# Editing a minibinder against a Spo0A homolog

The surface covered by this binder was made up of one target helix, with exposed leucines flanked by charged residues, and a neighbouring stretch carrying two phenylalanines. The target was a Stage 0 sporulation protein A homolog from Bacillota, possibly a single domain of it, and the binder was a helical protein of 66 residues.

Target: MVVVRIAVIDDEKGILLSVSLFLELEGHTPLTFSSPLEALKSINGENVDLIILDMRMPEMNGERVANLLKANPETRNIPLILFSAHESLPEVAERVGAQGILEKPFHFEKLNDLINSFLQ

Starting binder: MEYNKEELDLIKAGLENFFPGISGDYPEDDPVYKLLSLLNKPEGEVVPKEELLEALKDFIDARRNQ

A model of the two together, with the target as the first chain:
Amino acid sequence: MVVVRIAVIDDEKGILLSVSLFLELEGHTPLTFSSPLEALKSINGENVDLIILDMRMPEMNGERVANLLKANPETRNIPLILFSAHESLPEVAERVGAQGILEKPFHFEKLNDLINSFLQ
Amino acid sequence: MEYNKEELDLIKAGLENFFPGISGDYPEDDPVYKLLSLLNKPEGEVVPKEELLEALKDFIDARRNQ
């Protein structure tokens, strides 16, 4: 059984709380960040296995956060899943090098299936 | 850990991203009603995290066979 450490970056407290509860129920370890800057300072390949990143954050553009994660050798190899409500998701994901996309709203099994696709 | 009304309201709104229509009509014995009763606690009451997790687990398990 593999416990996965999953960073969730979203300025919406409700998303952080609800996703965190779901991840715990599935046997994973959530690491939540309401501050993109704090996430960028804290995340590395030794403490996080997967990143879930919201694209709509008013204080910092989610695409900019994704680009910074992919530019940093300490984080570029961590699989990145983008949260988006409405955008050109395939184009955005290709542009930033993301490995997965979740449209809002989504069913919990979609999130679970996507997470499991990155695990052995 | 325990959640107050503000946090419970936020959790409920966030859960709608996983479960569109969570506040719809279900059979009277559906585990959703226990989950909603915890999320709808009035101001001044709190819900322990473990109690919310148990209700959420029961709700999710009921949907996994669908």
């Amino acid at each position: 059984m593999v416990v996965v450490r999953i960073a969730v970056i979203d300025d919406e407290k409700g998303i952080l709380l609800s996703v965190s509860l779901f991840l715990e129920l599935e046997g994973h370890t959530p690491l939540t960040f309401s501050s993109p800057l704090e996430a960028l300072k804290s995340i590395n390949g030794e403490n996080v296995d997967l990143i879930i990143l919201d694209m709509r954050m008013p204080e910092m553009n989610g695409e900019r956060v994704a680009n910074l994660l992919k530019a940093n050798p300490e984080t570029r190899n961590i699989p990145l899943i983008l949260f988006s409500a409405h955008e050109s998701l395939p184009e955005v994901a290709e542009r930033v090098g993301a490995q997965g996309i979740l449209e809002k709203p989504f069913h919990f099994e979609k999130l679970n299936d996507l997470i499991n696709s990155f695990l052995q | 850990m325990e959640y107050n009304k503000e946090e419970l309201d936020l959790i409920k709104a966030g859960l709608e991203n996983f479960f569109p229509g969570i506040s719809g009509d279900y059979p009277e014995d559906d585990p959703v009603y226990k989950l909603l009763s915890l999320l709808n606690k009035p101001e001044g009451e709190v819900v322990p995290k473990e109690e919310l997790l148990e209700a959420l687990k029961d709700f999710i398990d009921a949907r996994r066979n669908q």

Every structure and outcome here came from computational prediction, and none was checked by experiment.

The binder's first helix lay along the target from Lys13 to Leu21 and reached Phe106 and Phe108. Its third helix ran past target Leu21 and Leu25, with salt bridges to glutamates at either end. Each step edited the current lead, initially the starting binder, and edits were kept only if the variant beat it.

## Step 1: F18H/F19Y/R64M

Binder Phe18 lay against target Ser18, Val19, Phe106 and Phe108, Phe19 against target Phe108, and Arg64 formed salt bridges with target Glu26 and Glu109. This set of edits was predicted to underperform the current lead.

His18 hydrogen-bonded to target Ser18 but lost Val19 and Phe108. Tyr19 stayed on target Phe108, and Met64 touched Glu109 without a charge to offer. Lost nonpolar packing and lost salt bridges could both have contributed.

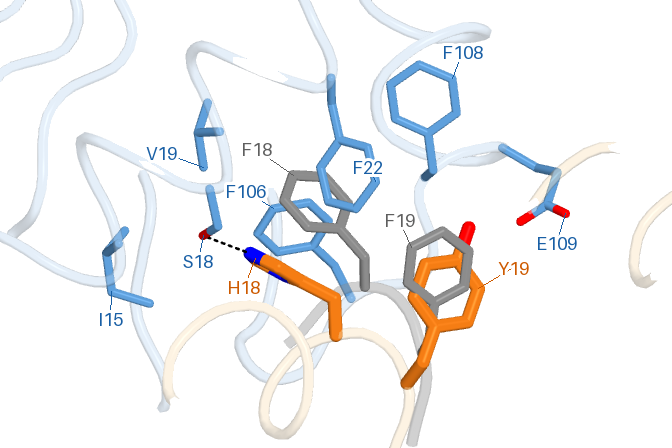
F18H/F19Y near target Ser18, Val19, Phe106 and Phe108, with old side chains gray, new ones orange and target residues blue. Only one of the repeated predictions is pictured each time, with dashes for its possible hydrogen bonds; the discussion ignores those that don't recur across predictions.

## Step 2: Y3M/R64H

Binder Tyr3 grazed target Leu17 and Leu21, while Arg64 paired with target Glu26 and Glu109. Predicted affinity after these edits was reduced.

Met3 found no lasting contact, and His64 hydrogen-bonded only to target Glu109. Packing gained elsewhere did not compensate, perhaps because a short, mostly neutral histidine stood in poorly for arginine beside acids.

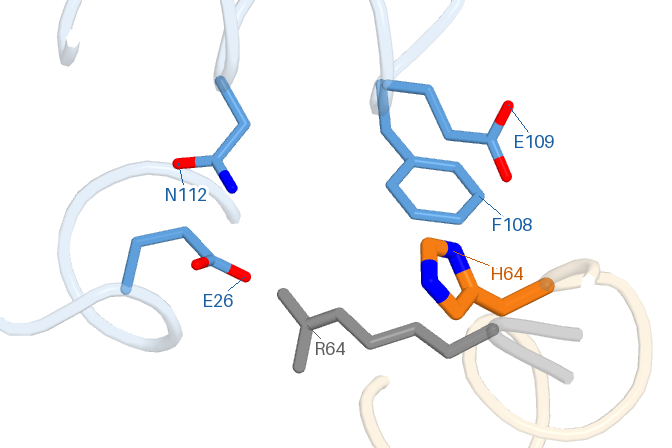
R64H near target Glu26 and Glu109.

## Step 3: F18V/K57I/R64Y

These edits replaced binder Phe18, on the target's Val19 and phenylalanines; Lys57, on target Leu25; and Arg64, paired with the target's glutamates. The variant was expected to bind far less tightly than the current lead.

The complex could not be modelled reliably, so the new contacts were unknown. Removing a ring and two positive charges together may have left too little to position the binder.

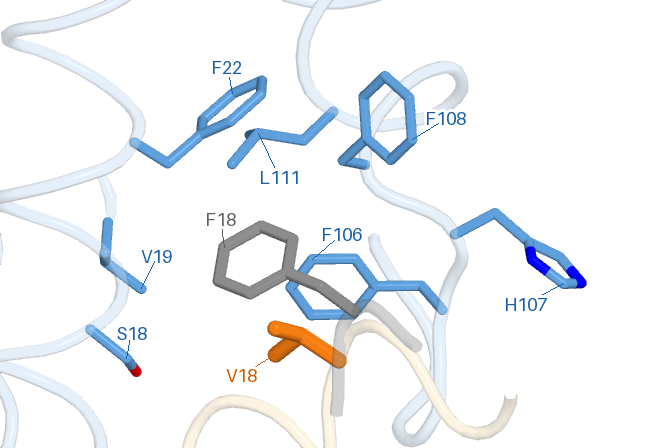
F18V near target Val19, Phe106 and Phe108, with the variant laid onto the earlier design's pose.

## Step 4: G14T/F18R

Binder Gly14 skimmed target Gly14 and Ser18, and binder Phe18 occupied the patch around target Val19. According to the prediction, the edits made the binder much worse at holding the target.

Thr14 hydrogen-bonded to target Ser18, while Arg18 turned to target His107 and Glu109. These polar bonds apparently did not repay leaving the nonpolar patch, and threonine may also have crowded the helices.

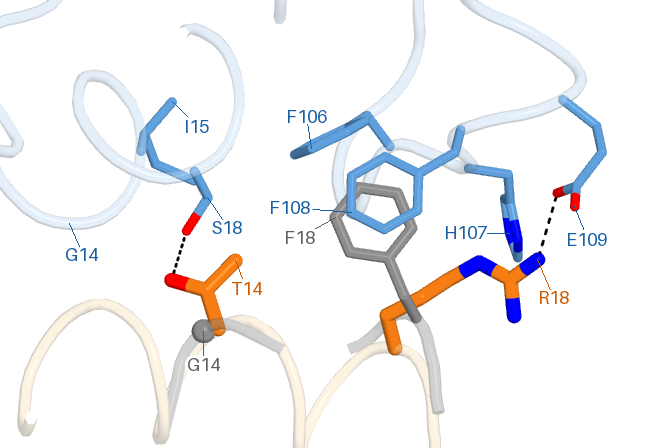
G14T/F18R near target Ser18, His107 and Glu109, with the old binder laid onto the new pose.

## Step 5: F18V/I60W/R64N

Binder Phe18 and Ile60 shared target Phe108, and Arg64 bridged target Glu26 and Glu109. When these edits were introduced, modelled binding weakened.

Val18 retained only target Phe106, and Asn64 scarcely reached Glu109. Trp60 added target Phe22, but the extra packing seemingly could not offset the missing ring and salt bridges.

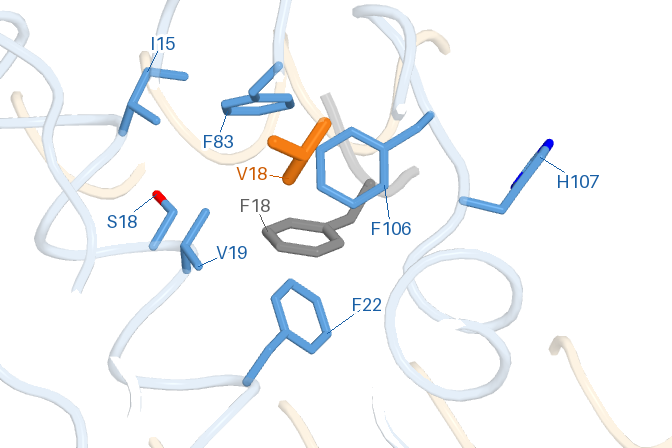
F18V near target Val19, Phe22 and Phe106.

## Step 6: E2K/G14A

Binder Glu2 had no regular partner, and Gly14 sat lightly against target Gly14 and Ser18. The pair was flagged as a predicted loss of affinity.

Lys2 also stayed clear of the target, and Ala14 made only faint contact. Binder Phe18, however, traded target Ser18 and Val19 for Ile15. Even a methyl group may have been enough to shift the helix.

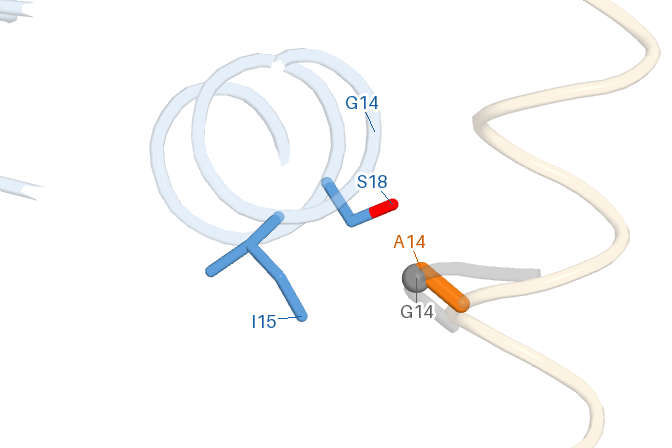
G14A near target Gly14, Ile15 and Ser18.

## Step 7: F18Q/I60L

Binder Phe18 spanned the target from Ser18 to Phe108, which Ile60 also touched. This set was predicted to fall far short of the current lead.

Leu60 kept its contact. Gln18 touched target Phe106 and hydrogen-bonded to the Phe108 backbone, but gave up Ser18 and Val19. The missing ring was the likelier cause, since an amide covers nonpolar surface poorly.

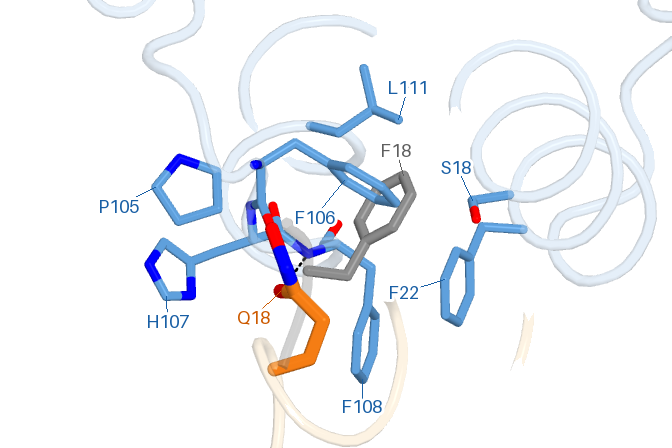
F18Q near target Phe106 and Phe108.

## Step 8: Y3R/F18S/L56A

Binder Tyr3 brushed target Leu17 and Leu21, Phe18 covered the patch around target Val19, and Leu56 rested on target Leu25. Computed affinity after the edits was sharply reduced.

Arg3 grazed target Leu17, and Ala56 still met Leu25. The binder's new Ser18 held only target Phe108, with a hydrogen bond to its backbone. Shrinking two hydrophobic side chains probably left the interface underfilled.

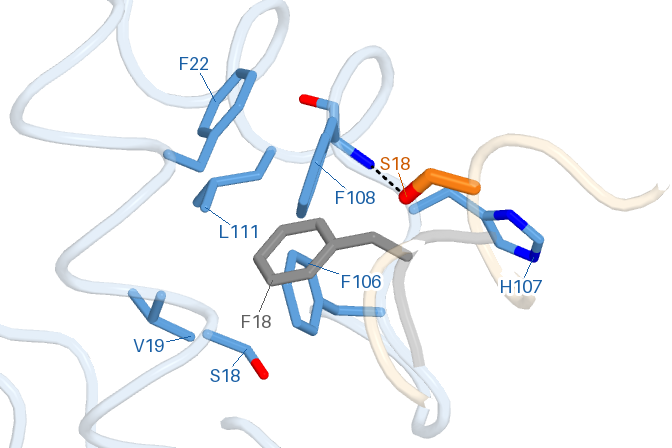
F18S near target Val19, Phe106 and Phe108.

## Step 9: F18E/F19Y

Binder Phe18 and Phe19 both met target Phe108, with Phe18 extending to Ser18, Val19 and Phe106. The variant was expected to bind less tightly than the current lead.

Glu18 moved to target His107 and hydrogen-bonded to the Phe108 backbone, while Tyr19 only brushed target Glu109. A carboxylate, costly to strip of water, was probably a poor match for the nonpolar patch.

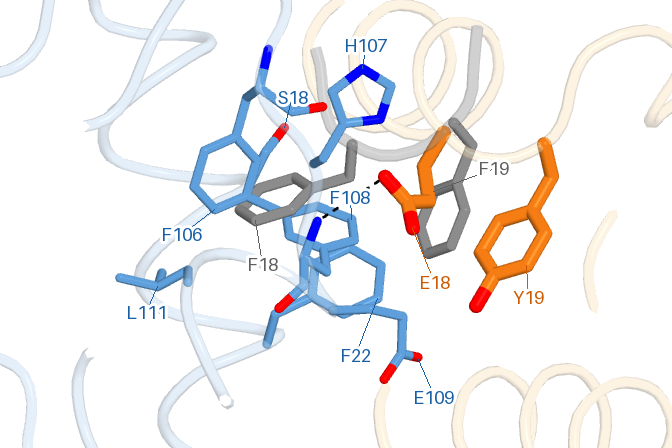
F18E/F19Y near target His107, Phe108 and Glu109.

## Step 10: F19Y/K34R/L53G

Binder Phe19 rested on target Phe108, Lys34 had no stable target contact, and Leu53 pressed on target Leu21 and Leu25. According to the prediction, the edits made the binder better at holding the target, and all three entered the current lead.

Tyr19 packed against target His107 and Phe108 and hydrogen-bonded to the Phe108 backbone. Arg34 stayed off the interface, and Gly53 only skimmed the leucines. Binder Phe18 gained target Ile15, Leu52 gained Leu21 and Ile60 gained Phe22, although some other contacts were lost.

Removing bulk may have let the helices settle differently. Tyrosine had failed to make this hydrogen bond in steps 1 and 9, where Phe18 was also replaced, so its value may have depended on its neighbours.

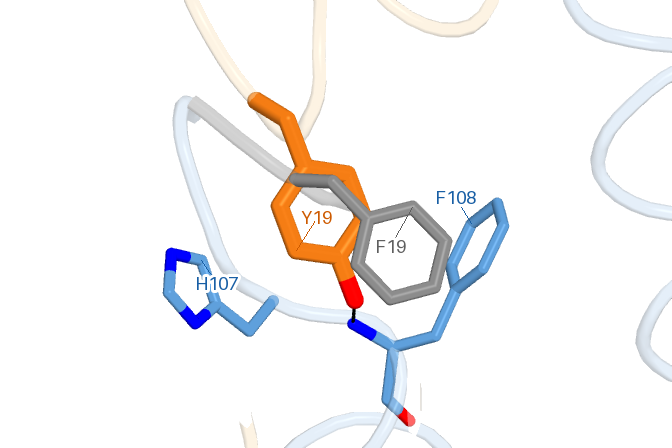
F19Y near target His107 and Phe108.

## Step 11: N17E/F18Y/R63Q

Binder Asn17 touched target Ile15; Phe18 touched Ile15, Val19, Phe106 and Phe108; and Arg63 grazed target His107. With these edits introduced, modelled binding weakened greatly.

Glu17 formed salt bridges with target Arg56 and Lys104 but sat near the like-charged Glu12. Tyr18 kept the ring's partners, and Gln63 remained marginal. Charge repulsion or a poorly accommodated hydroxyl might have been responsible.

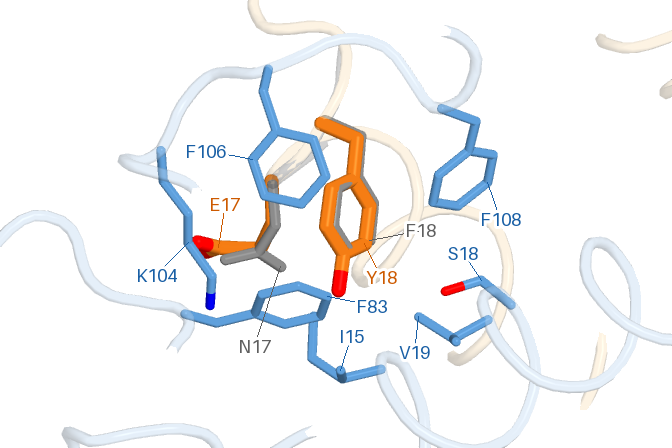
N17E/F18Y near target Ile15, Val19, Lys104 and Phe106.

## Step 12: N17H/R63V

Binder Asn17 lay on target Ile15, and Arg63 just reached target His107. The prediction flagged little change in affinity, and the edits were not kept.

His17 added a hydrogen bond to target Glu12, and Val63 packed against target His107. Either these contacts were worth little, or one edit offset the other.

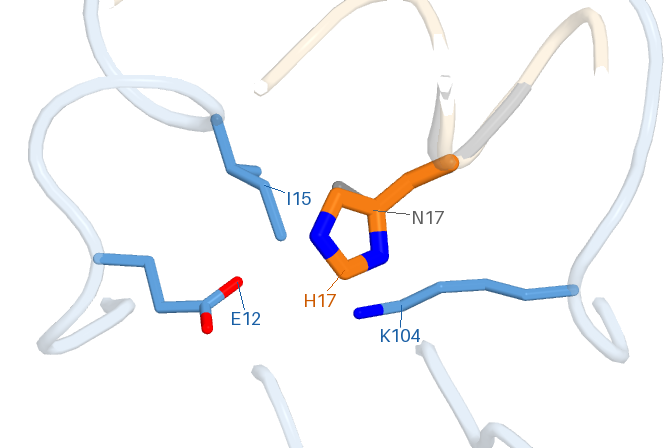
N17H near target Glu12 and Ile15.

## Step 13: E7F/I11N/I60V

Binder Glu7 brushed target Leu17, Ile11 covered Leu17 and Ser18, and Ile60 lay against target Phe22 and Phe108. The set was predicted to underperform the current lead by a wide margin.

Phe7 packed on target Leu17, but Asn11 lost Ser18 and Val60 lost Phe22. Making one hydrophobic contact polar and shortening another probably cost more than the new ring supplied.

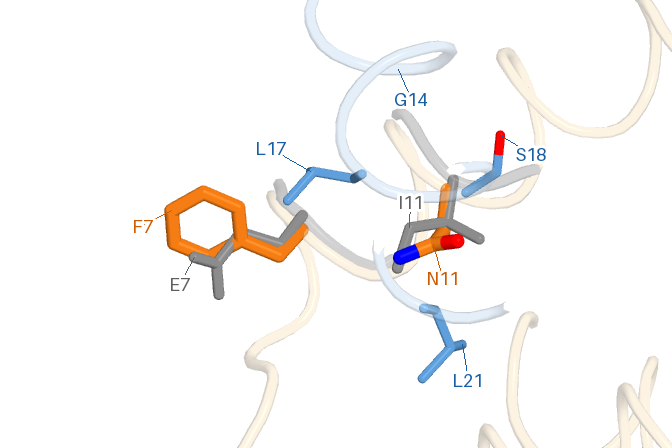
E7F/I11N near target Leu17 and Ser18.

## Step 14: G14T/K49Y

Binder Gly14 lay lightly on target Gly14, Ile15 and Ser18, and Lys49 formed a salt bridge with target Glu24. Predicted affinity after the edits was greatly reduced.

Tyr49 lost the bridge and only grazed target Leu21. Thr14 hydrogen-bonded to the target's Gly14 backbone, yet binder Leu15, Asn17 and Phe18 all shed contacts. Together with steps 4 and 6, this suggested little room for a side chain at position 14.

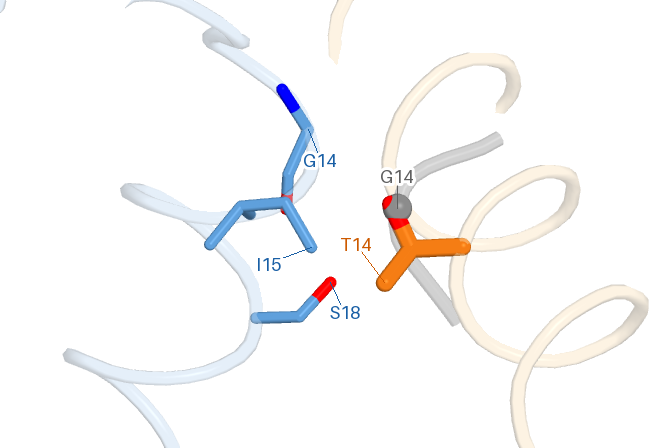
G14T near target Gly14, Ile15 and Ser18.

## Step 15: N17H/R64K

Binder Asn17 touched target Ile15, and Arg64 by now lay against target Glu109 without a salt bridge. The variant was expected to bind more tightly than the current lead, and replaced it.

His17 hydrogen-bonded to target Glu12 and packed on both Glu12 and Ile15. Lys64 kept a positive charge beside target Glu109. Because N17H had brought no net gain in step 12, the benefit may have required lysine at 64 or the retained Arg63; the contacts did not settle this.

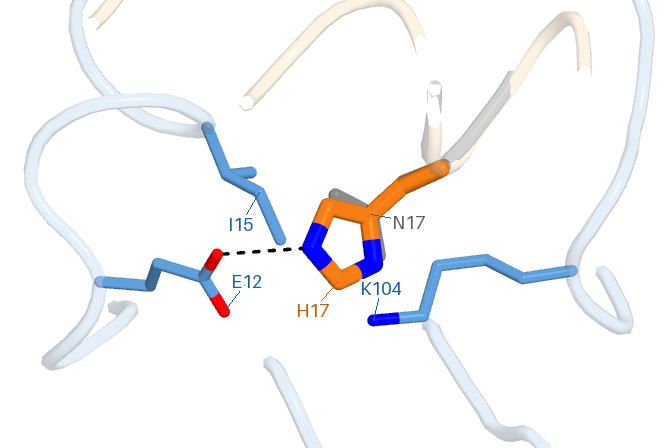
N17H near target Glu12, Ile15 and Lys104.

## Step 16: F18Y/G53L

Binder Phe18 now contacted target Ile15, Val19, Phe83, Lys104, Phe106 and Phe108, while Gly53 skimmed target Leu21 and Leu25. According to the prediction, the edits left the binder much worse at holding the target.

Leu53 restored packing on the leucines, but Tyr18 lost target Val19, Phe83 and Lys104. Binder His17 also lost its bond to target Glu12, and Ile60 left Phe108. The hydroxyl, the added bulk at 53, or both may have unseated the binder.

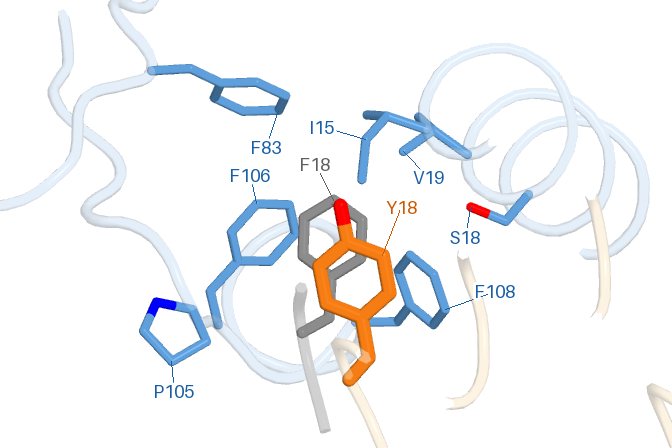
F18Y near target Ile15, Val19, Phe83 and Phe106.

## Step 17: E7A/R63L

Binder Glu7 now packed on target Leu17, and Arg63 grazed target His107. When these edits were introduced, modelled binding weakened.

Ala7 scarcely reached target Leu17, Leu63 remained marginal, and binder Phe18 lost target Lys104. Reduced cover of Leu17 may have mattered, though such small changes explained the result only partly.

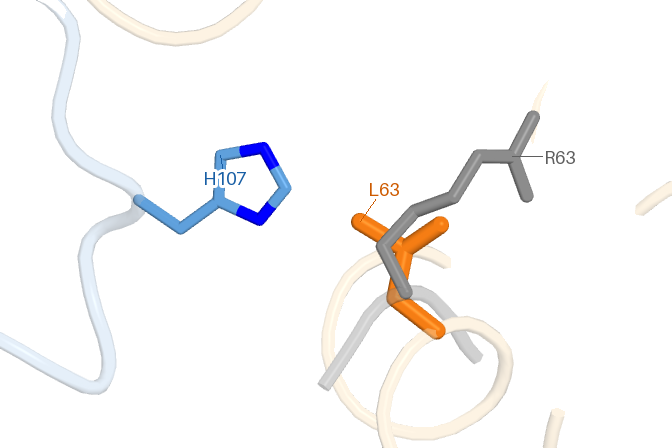
R63L near target His107.

## Step 18: D9S/V32A/E54Q

Binder Asp9, Val32 and Glu54 had no persistent contact with the target. Their replacement was flagged as roughly neutral for predicted affinity and was not kept.

Ser9 and Ala32 stayed clear, and Gln54 only brushed target Leu25. These positions probably lay too far from the interface to matter much.

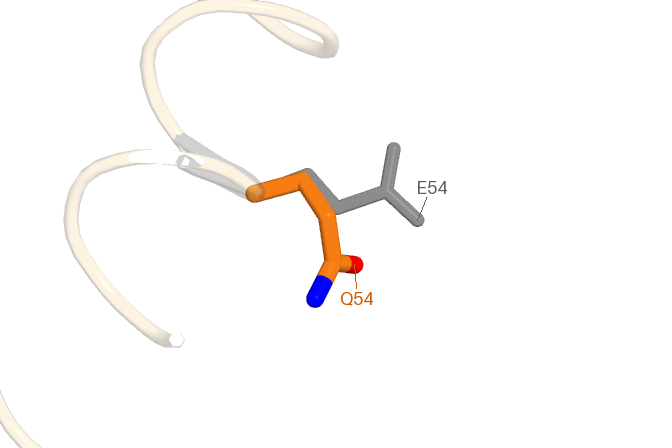
E54Q, with no target residue close enough to be drawn.

## Step 19: E28K/L52A/D58N

Binder Leu52 rested on target Leu21, while Glu28 and Asp58 had no regular partners. This set was predicted to roughly match the current lead, which stayed in place.

Ala52 almost lost target Leu21, but binder Tyr3 packed against that leucine and may have compensated. Lys28 and Asn58 remained off the interface.

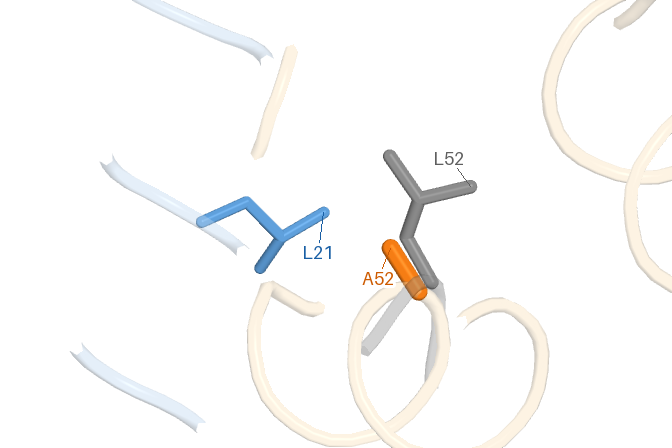
L52A near target Leu21.

## The final design

The best design was the lead from step 15, carrying N17H/F19Y/K34R/L53G/R64K. It was predicted to bind better than the starting design, with a confidently modelled interface.

Final binder: MEYNKEELDLIKAGLEHFYPGISGDYPEDDPVYRLLSLLNKPEGEVVPKEELGEALKDFIDARKNQ

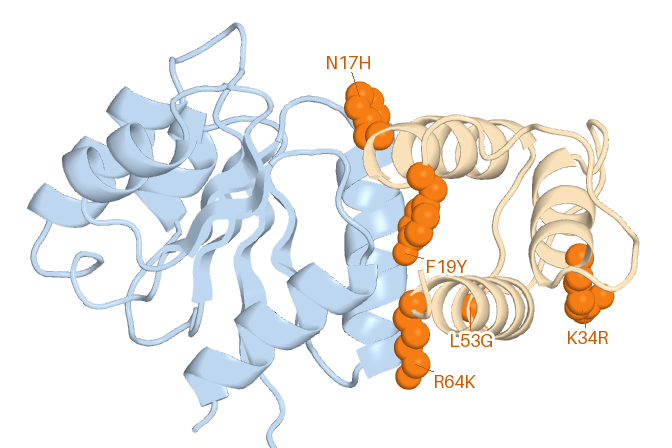
The whole final complex, with the target pale blue, the binder pale orange and side chains that differ from the start as orange spheres.

## What this target wants from a binder

Edits always came in groups, so preferences at single positions were inferences. Above all, the predictions favored phenylalanine at binder position 18, among target Ile15, Val19, Phe83, Phe106 and Phe108. Every variant that replaced it fared worse, even with tyrosine. Around it they favored glycine at 14, where the helices approached closely; histidine at 17, facing target Glu12; and tyrosine at 19, bonding to the target's Phe108 backbone.

Hydrophobic binder residues supplied much of the remaining interface: Leu10 and Ile11 on target Leu17, Leu15 on Ser18 and Phe108, Leu56 on Leu21 and Leu25, and Ile60 on Phe22 and Phe108. The favored design paired these with glycine at 53 and with positive charges along the acidic rim, where binder Lys49, Lys57 and Lys64 faced target Glu24, Glu26 and Glu109.

The predictions argued against adding bulk at 14, placing an acid at 17, shrinking or polarizing the main hydrophobic contacts, and removing those positive charges. New hydrogen bonds did not rescue designs that had given up the central nonpolar packing.